# Side-chain replacements in a minibinder against a Rhizobiaceae hexapeptide transferase

The target's N-terminal methionine lay where a strand, a loop and a helix of the binder met. The target, a hexapeptide repeat transferase from Rhizobiaceae, presented a site formed mainly by the two ends of its chain, and the first strand of the 86-residue minibinder ran between them. All structures described here, and every gain, loss or absence of change, were computed rather than measured.

Target sequence: MQFRGGEFDVQEVGAFTYMGGRDSNLRHVRRIGRFCSIGPALIAGSAEHDLSQISTHSLLQGHWSRAWPELLTDFHLRQDQIDHSRKAYLANTIHRSRPIEIGSDVWIGDGVFIARGVTIGDGAAVAARSVVVKDVPPYAVVGGAPAREIRLRFEEEAVEKLLSLRWWDYGPEILADCDWTNVSRCIASLEARISSGAPKYIPKKIRIAPDNSITEYDPLLADF

Starting binder: PEIILEAHDDDMLRMFLKLANNANDDEKYKPEDDDDDSSSSSSRYRAVTFRDDDDDDTRRYRLYITYNDDDDDRIILRIEEIDDDD

Each candidate carried one or more binder replacements and was compared with the best design so far, called the reference.

1. With I3V, I4L, D36E and I76D, predicted affinity decreased. In the first strand, Leu4 kept its backbone hydrogen bonds but lost contact with target Lys205, while Asp76 brought a negative charge near target Asp9. Either may have outweighed the new salt bridges from Glu36 to target Arg27 and Arg116.

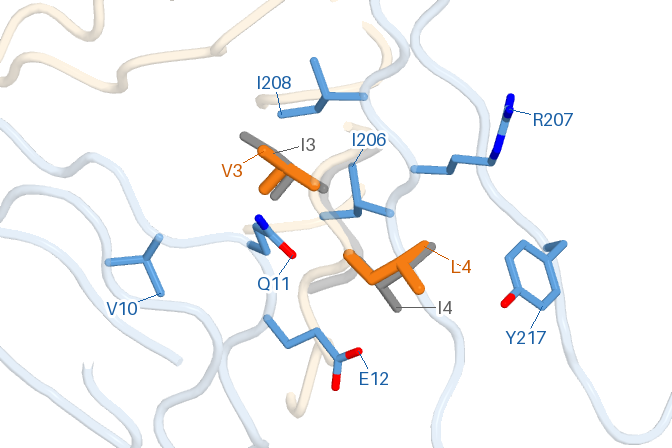
I4L and I3V near target Gln11, Arg207 and Ile208, with old side chains gray, new ones orange and target residues blue. Each close-up shows one of several predicted models, with close polar atoms joined by dashes; the discussion ignores those that don't recur across predictions.

2. L17R was predicted to boost binding. On the binder's helix, Leu17 had rested against target Glu216, and arginine turned this contact into a salt bridge. Pairing the carboxylate probably gained more than was lost by approaching the positive target Lys204. This candidate became the reference.

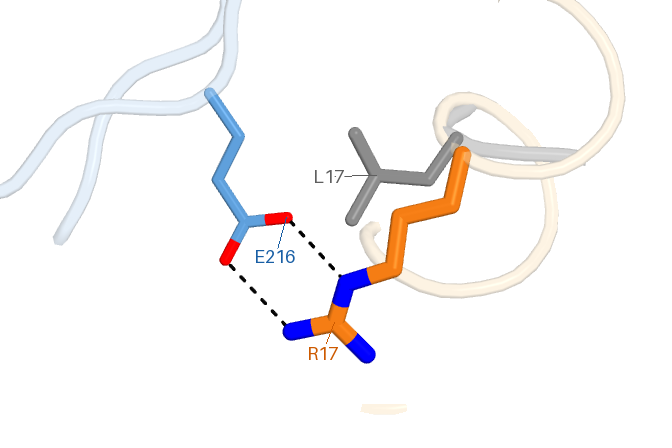
L17R beside target Glu216.

3. The combination of I4V, A7F, D73E and R78W was inferior by the score. The shorter Val4 retained strand pairing but no longer reached target Lys205 or Arg207, a plausible cost despite Phe7 lying against target Met1 and Ile206. Glu73 and Trp78 kept their predecessors' partners.

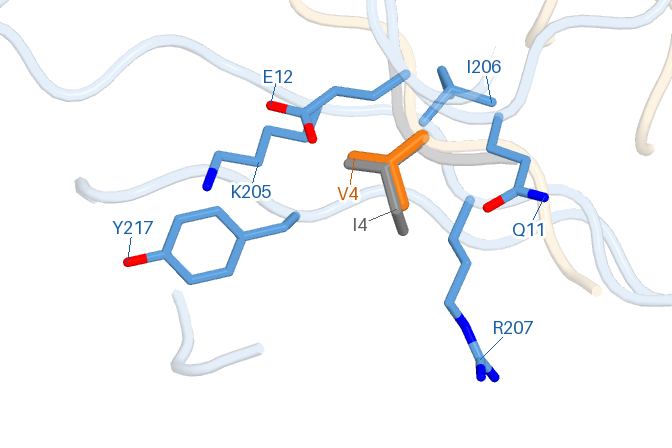
I4V with target Gln11, Lys205 and Arg207.

4. After L5V, F16L, R74T and L77M, predicted affinity decreased sharply. The complex could not be modelled reliably, leaving the new contacts unknown. Binder Leu5, Phe16 and Leu77 had covered hydrophobic target residues including Met1, Phe3, Phe8 and Ile206, and Arg74 had paired with target Asp9. Disturbing so much together may have undermined the interface.

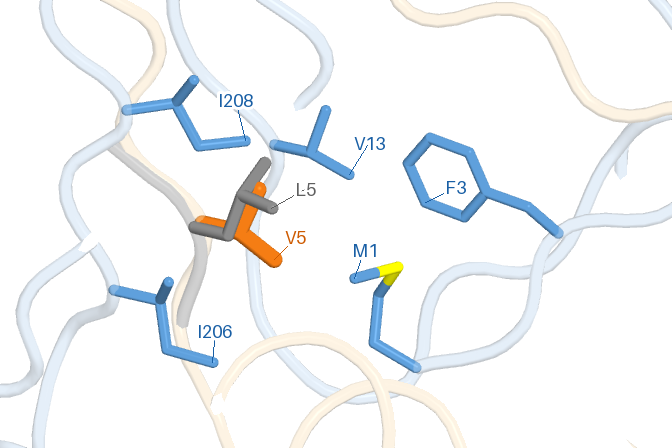
L5V among target Met1, Phe3, Val13 and Ile206.

5. D35S, D36M, D52E and D73P left predicted affinity essentially unchanged. The binder's loops gave up contacts with target Ala47, His63 and Pro210, and position 52 traded a salt bridge with target Arg4 for a hydrogen bond to target Gln2. The loop contacts therefore seemed dispensable, and the reference was retained.

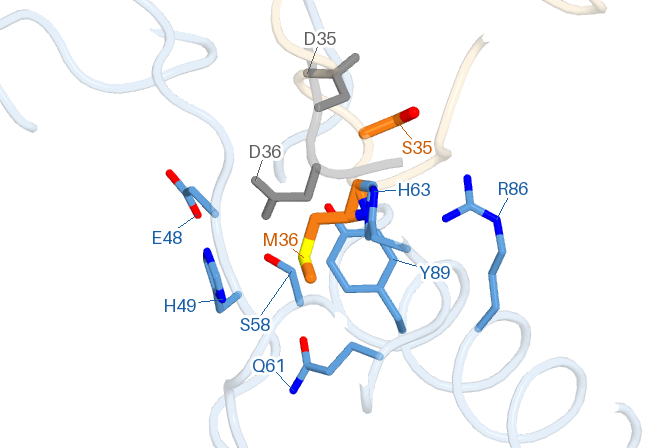
D36M and D35S near target Glu48 and His63, with the old binder laid onto the new pose.

6. Together, F16T, R17M, A23S and R78Y were predicted to diminish binding greatly. Binder Phe16 had spanned target Ile206, Ile208 and Ile214, whereas the small, polar Thr16 made no lasting contact. Met17 took over these isoleucines, but the salt bridge to target Glu216 was gone. Loss of the ring and the charge pair was the likeliest cause.

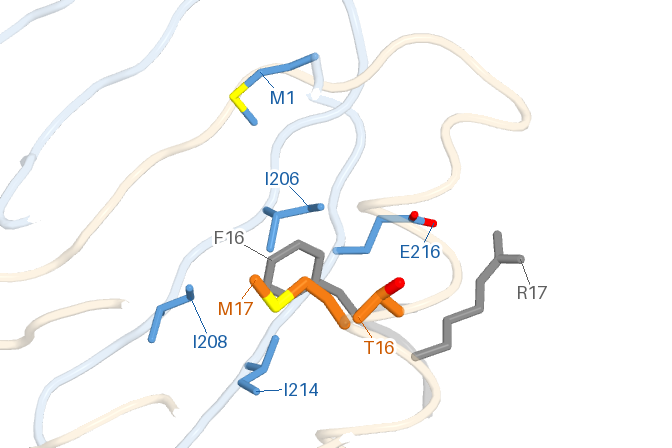
F16T and R17M with target Ile206, Ile208, Ile214 and Glu216.

7. The candidate carrying Y67F and I76V was comparable to the reference by the score. Phe67, in the third strand, stayed against target Asn212 and added target Ile208, while Val76 settled against target Glu7. The extra packing brought no evident advantage and was not carried forward.

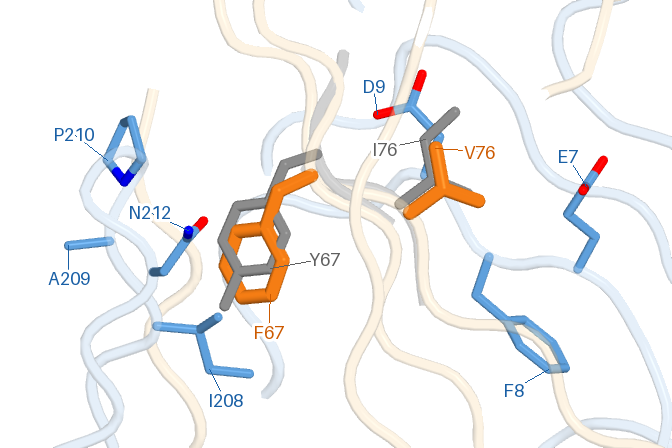
Y67F and I76V with target Glu7, Ile208 and Asn212.

8. I4Q, L19W, D36M and R44Y produced a large decrease in predicted affinity. Polar Gln4 hydrogen-bonded to target Tyr217 but abandoned the packing against target Lys205 and Arg207. Trp19 made fuller contact with target Ile214, and the two loop replacements made little. Position 4 was again suspect, although the contacts did not explain the size of the loss.

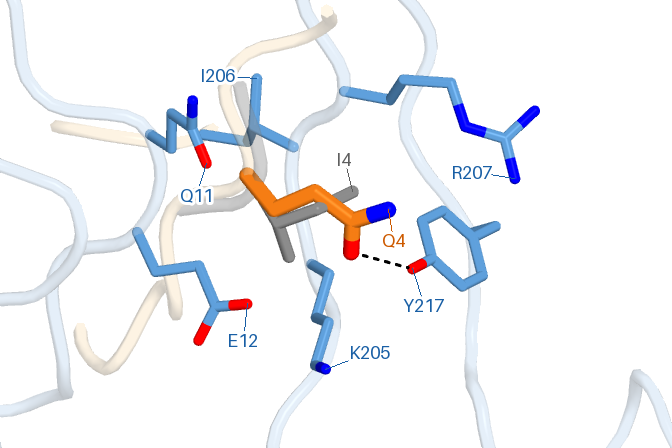
I4Q with target Lys205, Arg207 and Tyr217.

9. D52Q alone had no appreciable effect on predicted binding. In the second strand, Gln52 relinquished the salt bridge to target Arg4, lay against target Gln2 and hydrogen-bonded to the backbone of target Phe3. The exchange appeared roughly even, and the reference stood.

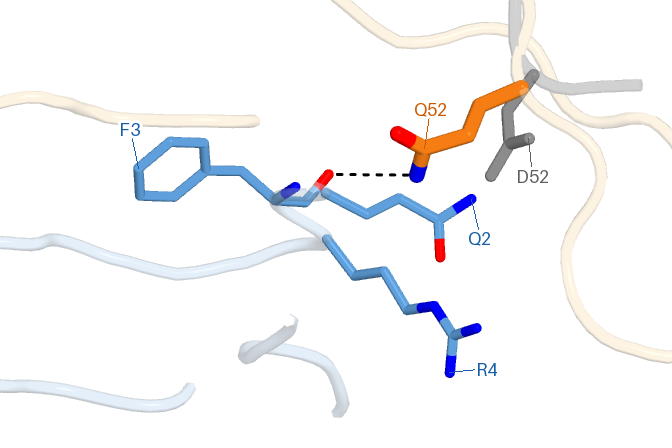
D52Q beside target Gln2, Phe3 and Arg4.

10. L13F, L19K, D35N and S39D were predicted to diminish binding. On the helix, Phe13 kept target Ile206, left target Glu216 and reached target Phe3 and Ile208. Binder Ile3 and Met12 meanwhile lost packing on those isoleucines, suggesting that the larger ring crowded its neighbours. The other new residues made no persistent contact.

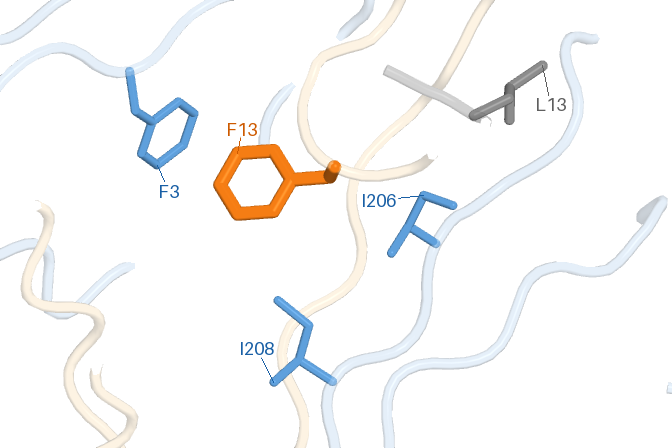
L13F with target Phe3, Ile206 and Ile208, with the old binder laid onto the new pose.

11. When D52Q was combined with I79V, predicted affinity increased, and both entered the reference. Since D52Q alone had been neutral, the gain pointed to I79V, at least alongside Gln52. Like isoleucine, Val79 in the fourth strand touched target Phe3, Arg4, Gly5 and Phe8 and paired with the backbone of target Gly6. The smaller side chain may have fitted more easily, but its unchanged partners offered no explanation.

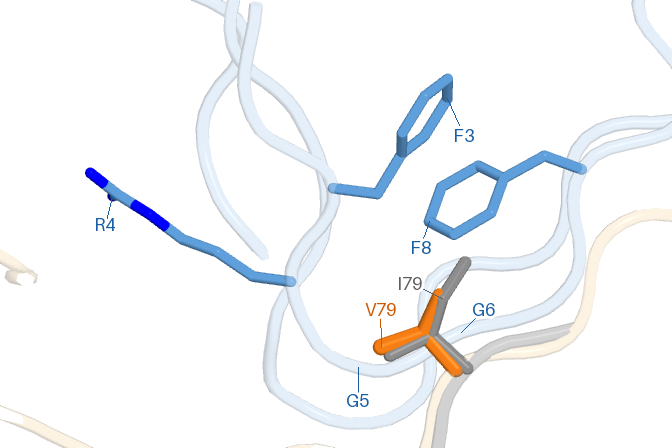
I79V among target Phe3, Arg4, Gly5, Gly6 and Phe8.

12. A candidate with I4Y, D33N, R44E and V79F proved inferior by the score. Tyr4 lay against target Arg207 and Tyr217 but missed target Lys205, and Phe79 lost contact with target Arg4. Aromatic rings may have been too bulky for these strand positions. Neither loop replacement engaged the target.

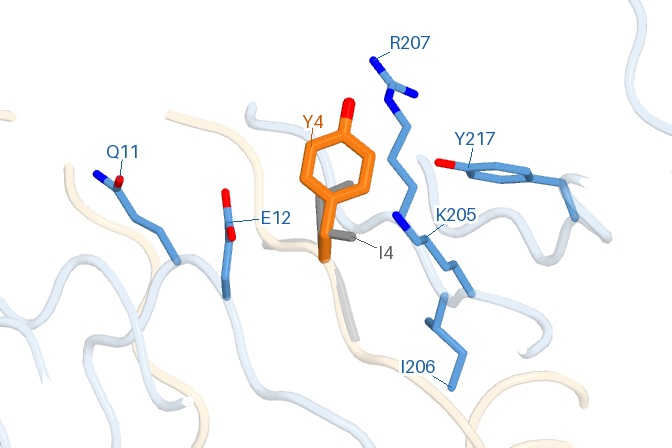
I4Y with target Lys205, Arg207 and Tyr217.

13. With D55N, predicted affinity held steady, and the replacement was not kept. Neither side chain at this loop position contacted the target consistently, so its charge probably mattered little.

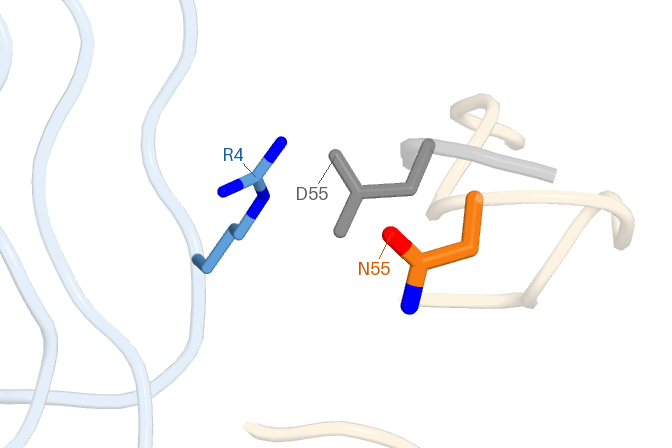
D55N shown with target Arg4.

14. The set I3M, H8E, D54V and I75V was superior by the score and gave the new reference. Glu8 preserved histidine's hydrogen bonds to the backbone of target Met1 and Phe16 and added packing against that methionine; a carboxylate may suit the nearby amino terminus. Val54 still touched target Arg4, without the former salt bridge, while Met3 and Val75 kept the existing contacts around target Ile208. No single replacement could be credited.

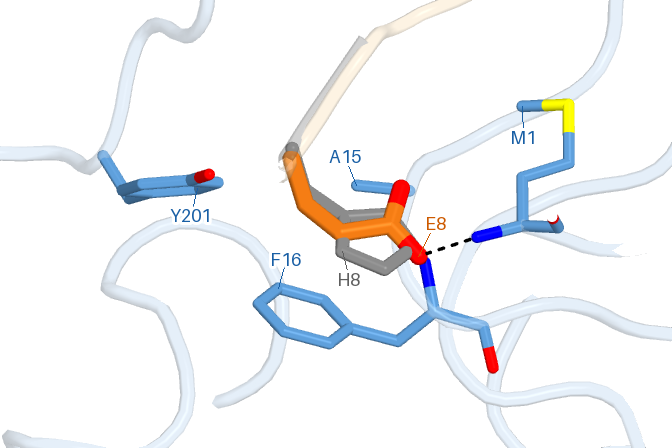
H8E with target Met1, Ala15, Phe16 and Tyr201.

15. L19R with D73F decreased predicted affinity. Arg19 still met target Ile214 and Phe73 still met target Pro210, although binder Met12 lost target Ile206. Placing a charge against a hydrophobic isoleucine may have been unfavorable, consistent with the loss in candidate 10, which carried Lys19.

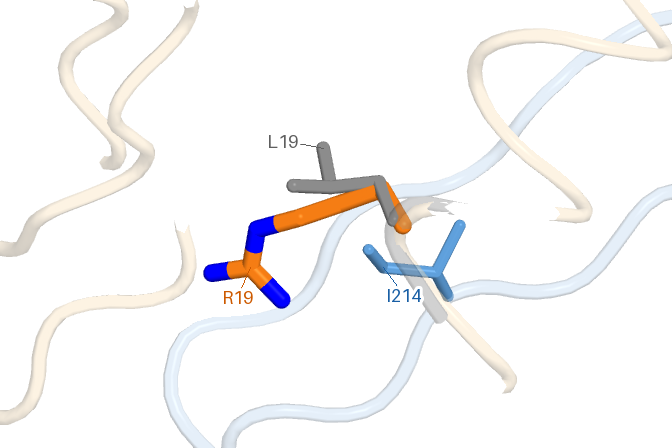
L19R beside target Ile214.

16. D73P was predicted neither to boost nor to diminish binding, and was not adopted. Proline rested on target Pro210 as aspartate had. Binder Met12 again lost target Ile206, suggesting that this loss alone did not account for the previous decrease.

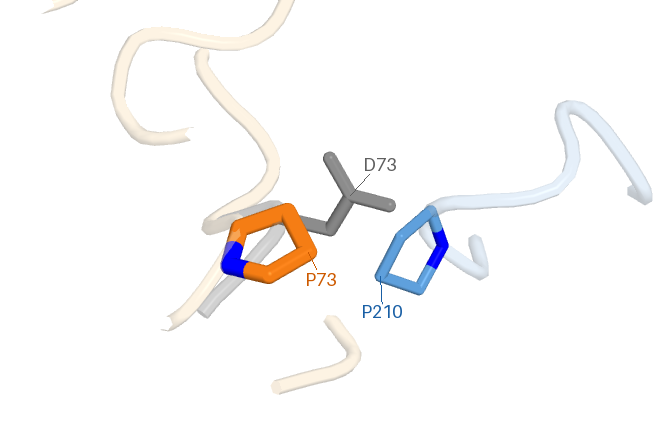
D73P beside target Pro210.

17. The D73A candidate was about level with the reference by the score. Even alanine maintained the loop's contact with target Pro210, which apparently required neither charge nor bulk. Asp73 was retained.

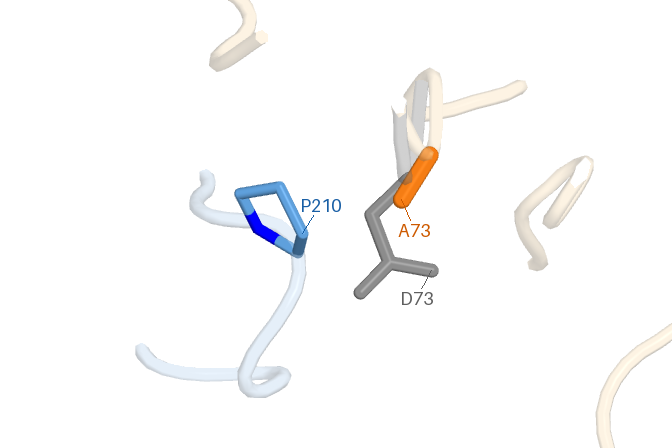
D73A beside target Pro210.

Candidate 14 was the best design overall, carrying I3M, H8E, L17R, D52Q, D54V, I75V and I79V. It was far superior to the start by the score, and its interface was predicted with confidence.

Final binder: PEMILEAEDDDMLRMFRKLANNANDDEKYKPEDDDDDSSSSSSRYRAVTFRQDVDDDTRRYRLYITYNDDDDDRVILRVEEIDDDD

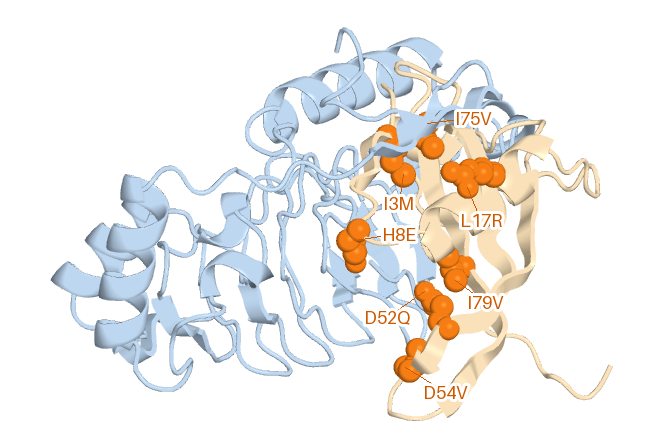
The final complex, with the target pale blue, the binder pale orange and side chains that differ from the start as orange spheres.

The predictions favored a binder that paired its first and fourth strands with the target's backbone and covered the adjoining hydrophobic surface. On the strands, this meant Ile4 against target Lys205 and Arg207, Leu5 and Leu77 around target Phe3, and a compact Val79. On the helix, it meant Leu13, an aromatic Phe16 and a nonpolar Leu19 over target Ile206, Ile208 and Ile214, with a positive Arg17 facing target Glu216. Glu8 suited the target's amino terminus in the model. Support was most direct for Arg17 and Val79, as the other preferences were inferred from grouped replacements.

The predictions disfavored candidates that replaced Ile4, shrank Phe16, put rings at binder positions 13 or 79, placed a positive charge at 19, or set an acid at 76 beside target Asp9. Replacements at binder loop positions 35, 36, 55 and 73 offered no predicted gain.